# Nanobody against a phage gp6-like head-tail connector protein

The target is a phage gp6-like head-tail connector family protein from Enterobacterales, possibly one domain of it.

Target sequence: MSPTVEEVLLHCRIDDDAESTLISDYIEAAVDRAKNYLNRGLYEENIPEGDPDGLVIKGSIKLALLLAVGFWYENREAQQLPEGFFSLLSPYRFIPL

Starting nanobody, the first parent sequence: QVQLVESGGGSVQAGGSLRLSCAASGTVSSIRAMGWFRQAPGKEREGVAALRTRLGWLYYADSVKGRFTVSLDNAKNTVYLQMNSLKPEDTALYYCAAAKYVISSPLDPEKYDYWGQGTQVTVSA

Backbone model:
Amino acid sequence: MSPTVEEVLLHCRIDDDAESTLISDYIEAAVDRAKNYLNRGLYEENIPEGDPDGLVIKGSIKLALLLAVGFWYENREAQQLPEGFFSLLSPYRFIPL
Amino acid sequence: QVQLVESGGGSVQAGGSLRLSCAASGTVSSIRAMGWFRQAPGKEREGVAALRTRLGWLYYADSVKGRFTVSLDNAKNTVYLQMNSLKPEDTALYYCAAAKYVISSPLDPEKYDYWGQGTQVTVSA
């Protein structure tokens, strides 16, 4: 399951929902960035027949997404992601030959 | 400020098809999910089908899987519900809704911020 605004608020210990638009933007950006790094599609439930190399968002992939959102929330001028994001995703990379 | 206008409702015999449309206007760039909900007389409003407009993920209630298809035309800011193999129990007032955040439970009506007026679908035996 993809992170939601509610999960990010809990993960980052944010007391109110005033920045839910920004957090939504970060969630969507994190999913896009993870897809680009993995070179694979990401889905919440079932992998569609047209994308057999896709992955379901859970476990380490979900944690990587939460780390990315939390990092951007705390470091709004940063253009890089923490090493943990890449370390969590690296085992799932699809490298075409 | 988002306005939603449903159309395409009507009467059809069981086994027939209908296509609902929901045109969004106003600050449509703020929309992150759109969904179809329905309410039969004396029942609670329930989720039918939804999509996350930017992420592209689709959601269906178990009672409509394989029969209904939700889709989005970004150029027209319009979401569609193609309803095939209609049954009398599909008779309801159908609503379009939109959410401005990455919400949990895309089929939960309480998560949605904007609502249309509804369009009636009647399926006779």

Both the structures and the binding outcomes below were computed, the outcomes from how well the predicted interfaces scored; nothing was measured.

## CDR1 and CDR3 beside the S20–E28 helical stretch

The first variant paired R32->H in CDR1 with Y101->F in CDR3, and it ranked lower than the parent sequence. In the parent, binder R32 packed against target S24 and formed salt bridges with D25 and E28, while Y101 packed on S20 and T21. Neither new side chain was placed reliably by the model. Histidine is smaller than arginine and mostly uncharged at neutral pH, so it was probably a poorer partner for the two acids. The share owed to Y101->F, which removes only a hydroxyl, cannot be separated. The parent stayed as it was.

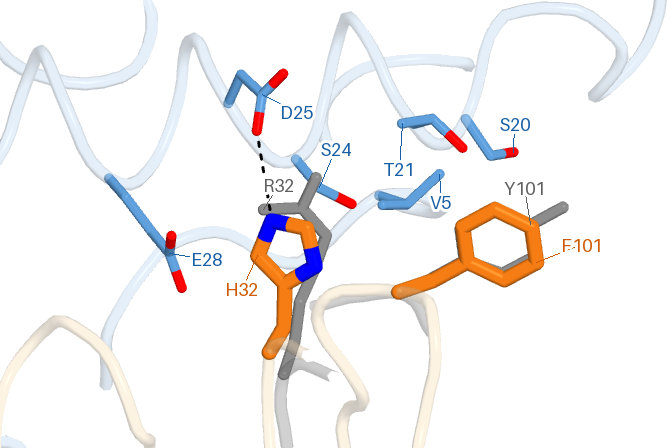
This close-up shows R32->H and Y101->F near target residues S20, S24, D25 and E28, with the old side chains in gray, the new ones in orange and the target's residues in blue. These views use one predicted model apiece and draw its polar contacts as dashes; only those that persist from model to model count as bonds in the text.

## CDR2 between the helix and the L42–E44 loop

W57->F, a single mutation in CDR2, was disfavored by the calculation. W57 packed on target residues S2, V31, L42, Y43, E44 and I57, and its side chain hydrogen-bonded to the backbone of L42. Phenylalanine is aromatic too, but it is smaller and cannot form that hydrogen bond, which may be why it fell short in this parent. With no dependable pose for F57, this remains an inference. W57 was kept.

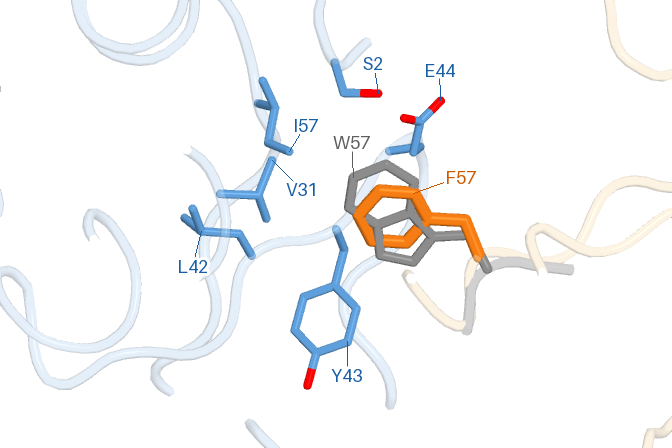
W57->F is shown in close-up beside target residues S2, V31, L42, Y43, E44 and I57.

The next variant joined R32->F in CDR1 to L55->S in CDR2, and the model judged it more likely to bind. F32 gave up arginine's salt bridges with D25 and E28 but packed on T21, S24, D25 and E28. At position 55, leucine had packed on E28 and V31, whereas serine made only slight contact with E28. Nearby, R52 gained a hydrogen bond to S2 and a salt bridge with E28, as R54 lost its own salt bridge with E28. Positive charge from R52 probably made up for some of what left with R32. The two mutations were not tested apart, and both were carried into the new parent sequence.

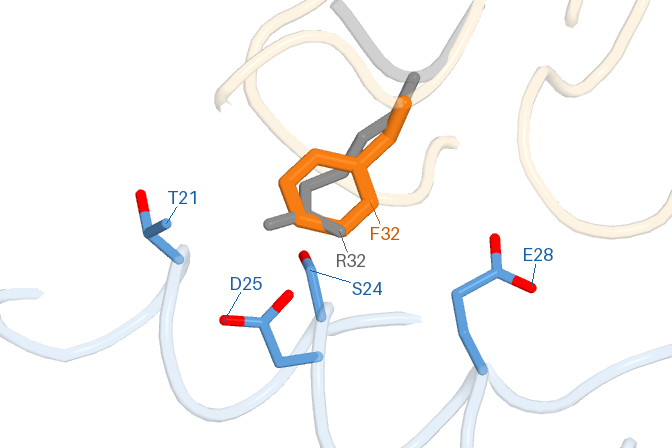
The close-up shows R32->F with target residues T21, S24, D25 and E28.

## V102 in CDR3 and Y59 in CDR2

Y59->R in CDR2 and V102->D in CDR3 were tried together and predicted to be severely harmful. Y59 had packed on target E44 and hydrogen-bonded to it. V102 had packed on S24, I27 and E28, with its backbone hydrogen-bonded to S24. No reliable pose came back for either replacement. Aspartate would put a negative charge where a small nonpolar side chain had sat, close to the acidic E28, a likely source of trouble. Arginine's charge could in principle have suited E44, but the pairing hides its effect. The parent was unchanged.

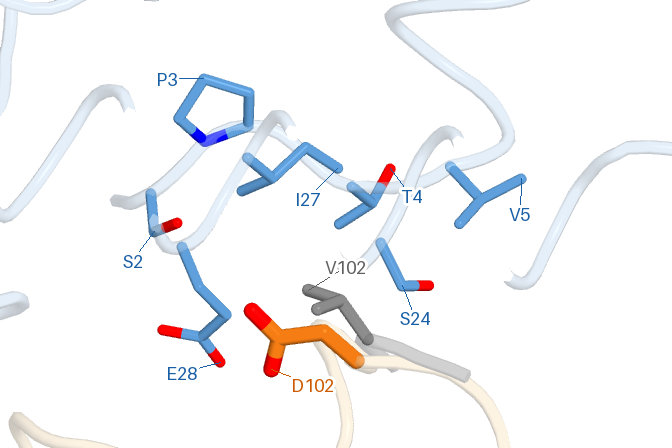
V102->D is laid onto the earlier design's pose, near target residues V5, S24, I27 and E28.

V102->L, made alone, ranked far lower than the parent sequence. The position was the same one, packed on S24, I27 and E28, but this time the nonpolar character was preserved. Leucine is larger than valine by one carbon, so the space here may be too tight for it. The model offered no confident placement to confirm this. V102 stayed.

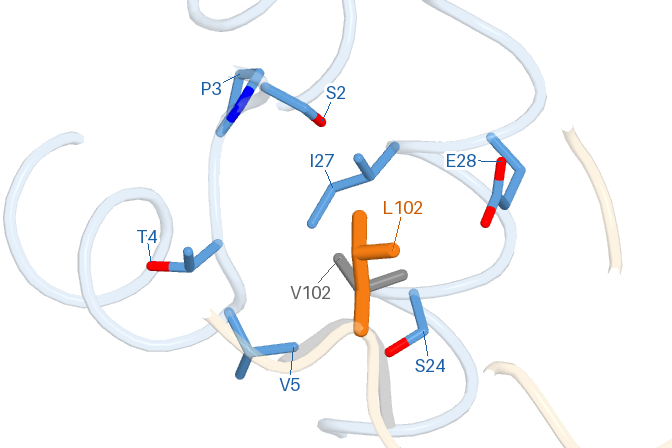
V102->L is laid onto the earlier design's pose, with target residues V5, S24, I27 and E28 drawn.

## Side chains facing S20, D25 and E28

F32->S in CDR1 combined with Y101->S in CDR3 was strongly disfavored by the calculation. The parent's F32 packed on T21, S24, D25 and E28, and its Y101 on S20 and T21. Serine is small and polar, so the pair probably stripped away much of the packing surface on this side. The new residues had no trustworthy pose, and the two losses cannot be weighed separately. Neither mutation was kept.

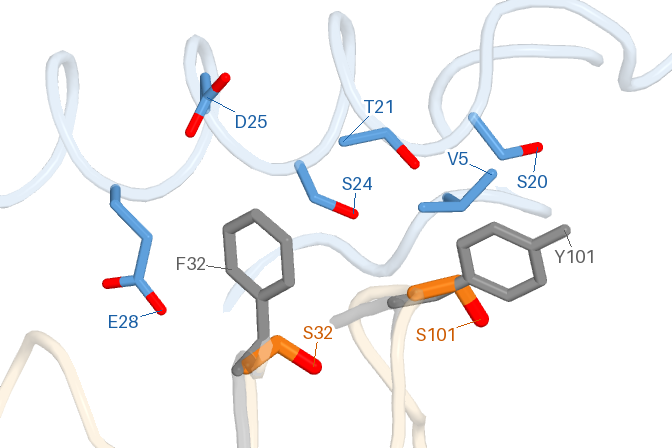
F32->S and Y101->S are laid onto the earlier design's pose, beside target residues S20, T21, S24, D25 and E28.

R54->Y, a lone CDR2 mutation, was expected to be a much weaker binder. R54 formed a salt bridge with target D25 and packed on E28. Tyrosine can pack, but it carries no positive charge to answer these acids, which is the likeliest reason for the drop. Its position was not modelled with confidence. The arginine was retained.

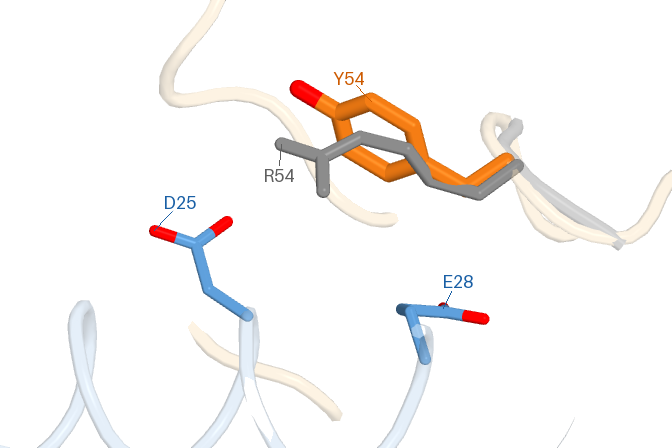
R54->Y is laid onto the earlier design's pose, near target residues D25 and E28.

Y59->H in CDR2 came with Y101->N in CDR3, and the model rated the variant much less likely to bind. Y59 had both packed on and hydrogen-bonded to E44, and Y101 had packed on S20 and T21. Both replacements are smaller and neither was placed reliably. Asparagine also swaps an aromatic ring for a short polar group, which probably cost packing. Which mutation did more harm is unknown, and both were dropped.

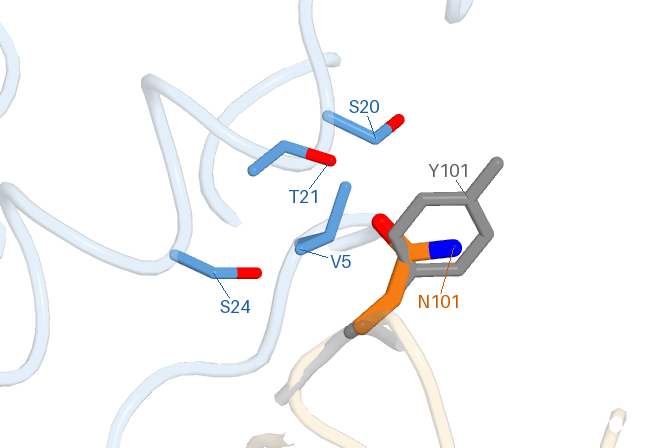
Y101->N is laid onto the earlier design's pose, with target residues V5, S20, T21 and S24 drawn.

S55->D in CDR2 and Y101->Q in CDR3 made a variant that ranked far lower. S55 had only brushed E28, while Y101 packed on S20 and T21. Aspartate would bring a negative charge toward the negative E28, so repulsion is a reasonable suspicion, though glutamine also removed the aromatic ring at 101. No firm pose was available for either residue. The parent carried on with S55 and Y101.

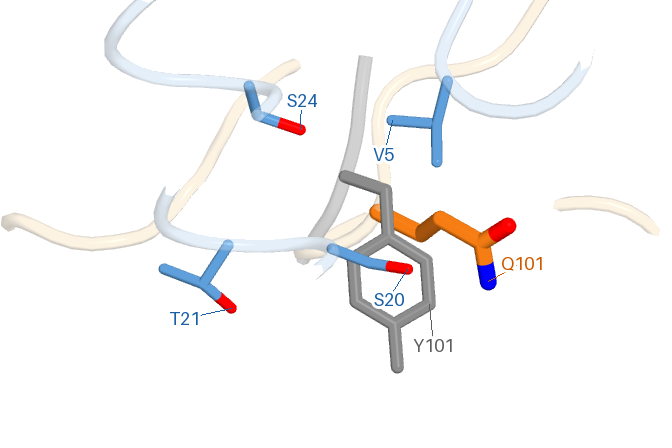
Y101->Q is laid onto the earlier design's pose, near target residues V5, S20, T21 and S24.

## R52 in CDR2 and the CDR3 loop

R52->P in CDR2 with I103->A in CDR3 was predicted to be badly harmful. R52 had hydrogen-bonded to target S2 and formed a salt bridge with E28, whereas I103 made only marginal contact with T4. Proline has no charge to offer E28, so R52->P looks like the costlier change, but the two were not tested apart. The model could not settle a pose for either. R52 and I103 were kept.

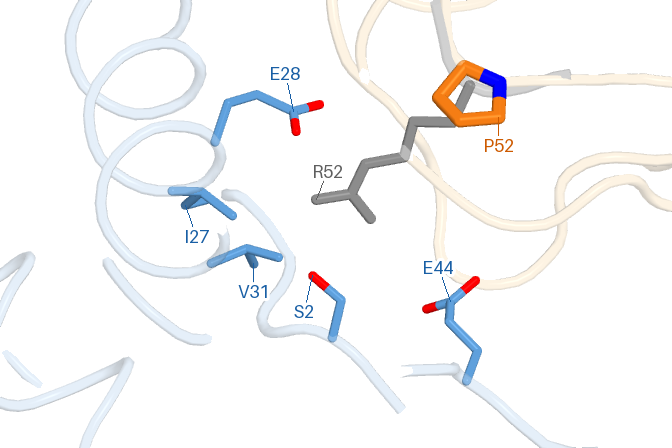
R52->P is laid onto the earlier design's pose, beside target residues S2, I27, E28, V31 and E44.

Y101->I and Y112->L, both in CDR3, were favored together by the calculation. Y101 had packed on S20 and T21; I101 packed on V5 and S20 instead. Position 112 had no steady target contact before or after, and S104 lost its packing on T4. A nonpolar isoleucine beside the nonpolar V5 is a plausible gain, but any indirect help from L112 remains unresolved. Both mutations entered the new parent sequence.

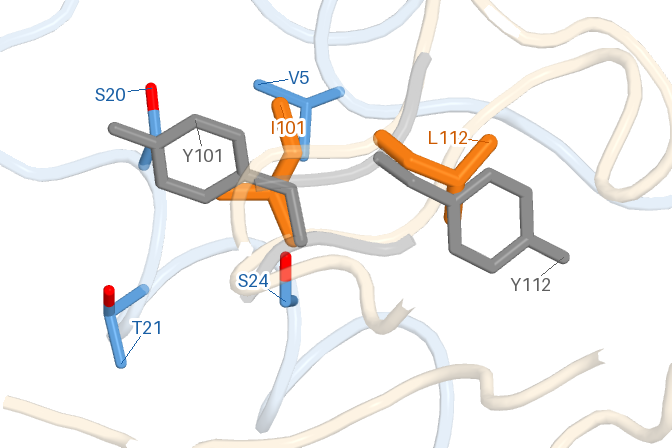
The close-up shows Y101->I and Y112->L with target residues V5, S20, T21 and S24.

## The aromatic positions 32, 57 and 59

F32->L in CDR1 and W57->Y in CDR2 formed a variant expected to bind far more weakly. F32 had packed on T21, S24, D25 and E28. W57 had packed on S2, V31, L42, Y43, E44 and I57, with a side-chain hydrogen bond to the backbone of L42. Leucine is nonpolar but lacks an aromatic ring, and tyrosine brings a polar hydroxyl into a partly nonpolar patch; either could have hurt. Without a reliable pose the cause stays open. The parent was left alone.

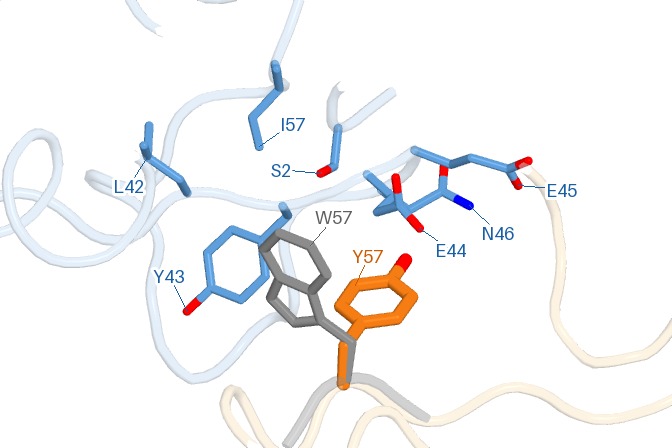
W57->Y is laid onto the earlier design's pose, near target residues S2, L42, Y43, E44 and I57.

Y59->F in CDR2 with S104->L in CDR3 ranked far below the parent sequence. Y59 had packed on E44 and hydrogen-bonded to it, while S104 had only light contact with M1 and T4. Phenylalanine keeps the ring but loses the hydroxyl, and with it the means to hydrogen-bond to E44, a probable part of the loss. The bulkier, nonpolar leucine may also have contributed. Neither residue was confidently positioned, and neither mutation was kept.

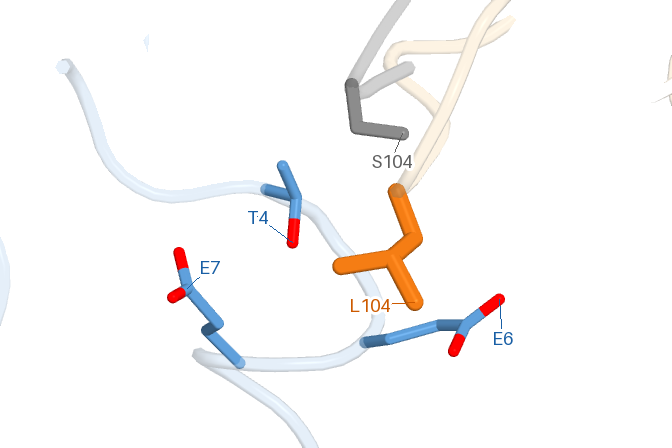
S104->L is shown in close-up beside target residues T4, E6 and E7.

F32->W in CDR1 and R52->Q in CDR2 were predicted to be very harmful in combination. F32 packed on T21, S24, D25 and E28; R52 held a hydrogen bond to S2 and a salt bridge with E28. Glutamine is polar but neutral, so it could not replace that salt bridge, and tryptophan may have been too large for its site. The poses were too uncertain to divide the blame. F32 and R52 remained.

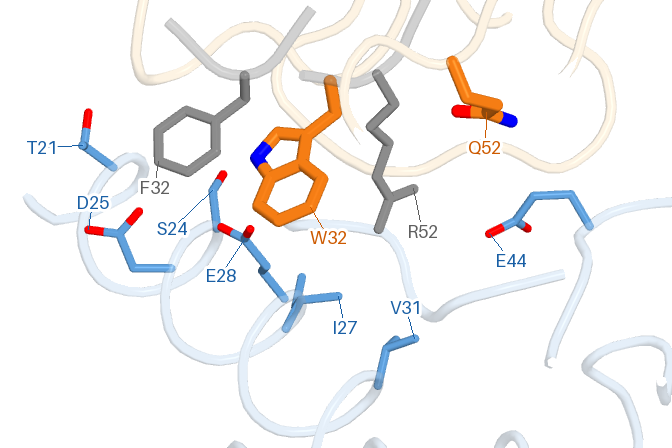
The close-up shows F32->W and R52->Q with target residues T21, S24, D25, E28 and E44.

W57->F returned as a single CDR2 mutation in the updated parent, and this time it ranked higher. F57 packed on S2, V31, L42, E44 and I57, losing tryptophan's packing on Y43 and its hydrogen bond to the backbone of L42. Elsewhere, the backbone of S55 gained hydrogen bonds to E28 and K35, and S104 again packed on T4. These gains may have outweighed the losses, the smaller ring perhaps leaving neighbors room to settle. The contrast with the first test shows that the value of this mutation depended on the surrounding sequence. F57 was carried forward.

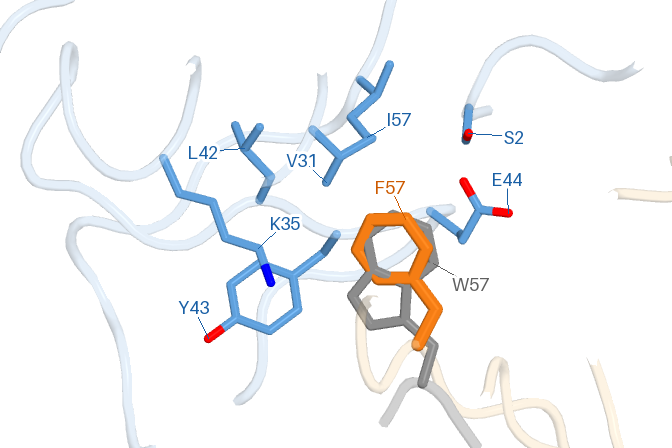
W57->F is shown in close-up with target residues S2, V31, K35, L42, Y43, E44 and I57.

R54->T and F57->H, both in CDR2, were strongly disfavored as a pair. R54 had a salt bridge with D25 and packed on E28, and F57 packed on S2, V31, L42, E44 and I57. Threonine has no charge for D25, while histidine is more polar than the phenylalanine it replaced. Both changes fit a loss, but neither was isolated or modelled dependably. The parent held.

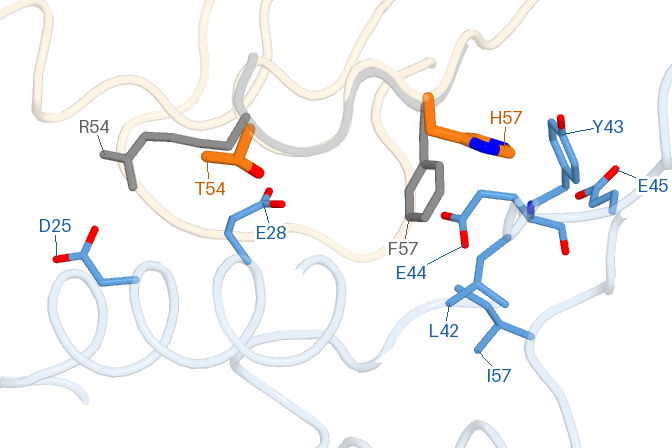
R54->T and F57->H are laid onto the earlier design's pose, near target residues D25, E28, L42, Y43, E44 and I57.

## Positions 33 and 105, beside the contact residues

A33->V in CDR1 and S105->G in CDR3 were predicted to be helpful together. Neither position had a steady target contact before or after. The neighboring S104 gained hydrogen bonds to T4 and E6, while F32 lost its packing on T21. An indirect effect on the loops seems likely, but the contacts do not show which mutation produced it. V33 and G105 joined the parent sequence.

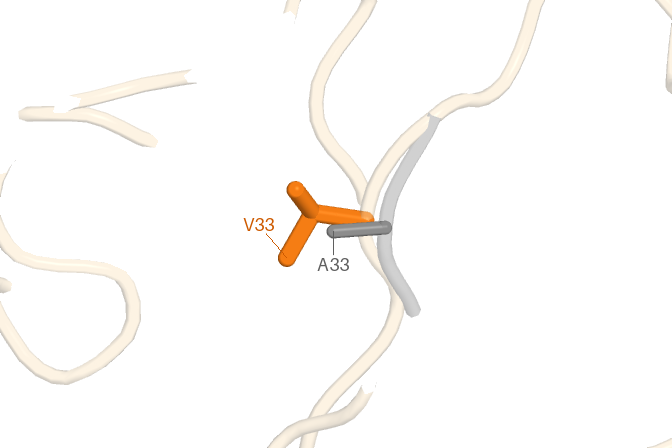
A33->V is shown in close-up, with no target residue near enough to be drawn.

## CDR3 at V5 and CDR2 at E44

I101->P, made alone in CDR3, was expected to be a far weaker binder. I101 packed on target V5 and S20. Proline is also nonpolar, so polarity does not explain the result; its smaller, more rigid side chain may have filled the site poorly. No trustworthy pose was found. I101 stayed.

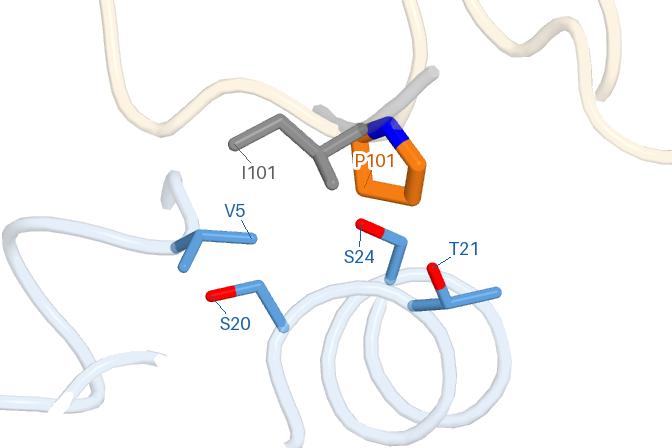
I101->P is laid onto the earlier design's pose, beside target residues V5, S20, T21 and S24.

Y59->H in CDR2 and K111->Y in CDR3 together ranked far lower than the parent sequence. Y59 packed on and hydrogen-bonded to E44, and K111 made little more than passing contact with E6. Histidine's smaller ring may have served E44 less well, and tyrosine removed a positive charge near the acidic E6. The model fixed neither residue in place, so their effects cannot be split. Both mutations were rejected.

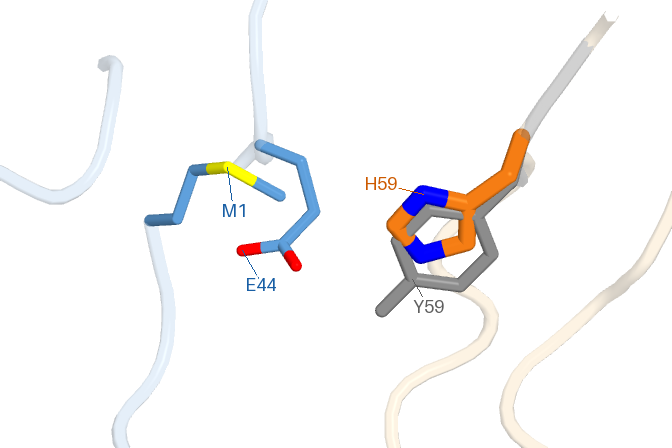
Y59->H is laid onto the earlier design's pose, near target residues M1 and E44.

## The complete interface

The overall best was therefore the parent that already held V33 and G105. Relative to the starting nanobody it carried R32->F, A33->V, L55->S, W57->F, Y101->I, S105->G and Y112->L, and it ranked far higher by the model, with a confidently predicted interface.

Final nanobody sequence: QVQLVESGGGSVQAGGSLRLSCAASGTVSSIFVMGWFRQAPGKEREGVAALRTRSGFLYYADSVKGRFTVSLDNAKNTVYLQMNSLKPEDTALYYCAAAKIVISGPLDPEKLDYWGQGTQVTVSA

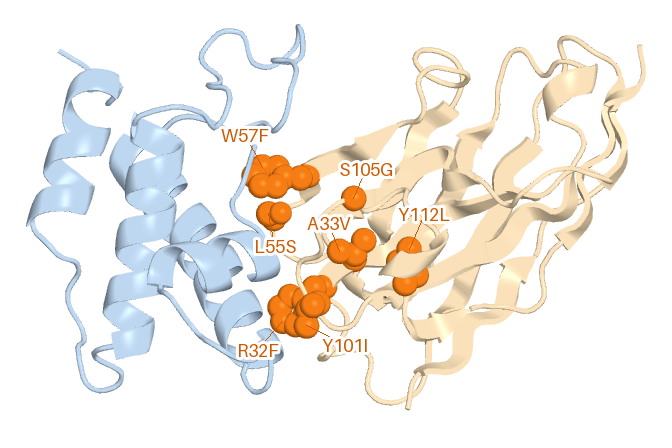
The whole final complex is shown with the target in pale blue, the binder in pale orange and the side chains that differ from the start as orange spheres.

## What this target wants from a binder

The predictions favor positive charge in CDR2 facing the target's acidic helix. R54 pairs with D25, and its replacement by tyrosine alone was strongly disfavored. R52 pairs with E28 and hydrogen-bonds to S2; its replacements also failed, though always alongside another mutation. K65 in the framework forms a salt bridge with E45 in the final model, but it was never tested.

Between and around those charges, the predictions favor well-fitted nonpolar side chains. V102 should stay: even leucine, tested alone, was strongly disfavored. Phenylalanine suits position 32, against S24, D25 and E28, although every change there came with a partner. Phenylalanine also suits position 57, but only in the evolved sequence, since the same mutation ranked lower in the original one. At 101, isoleucine beside V5 is the favored choice, with some credit possibly due to L112. Proline there is best avoided, and small or polar replacements fared badly in combinations.

Tyrosine is the safest choice at 59, where it both packs on and hydrogen-bonds to E44; arginine, histidine and phenylalanine all failed, each in company. Serine is favored at 55, where its backbone reaches E28 and K35, and at 104, where it hydrogen-bonds to T4 and E6. Added negative charge near E28 looks unwise, though both aspartate variants carried a second mutation. Finally, V33 and G105 are worth keeping as a pair, even though their benefit is indirect and unexplained.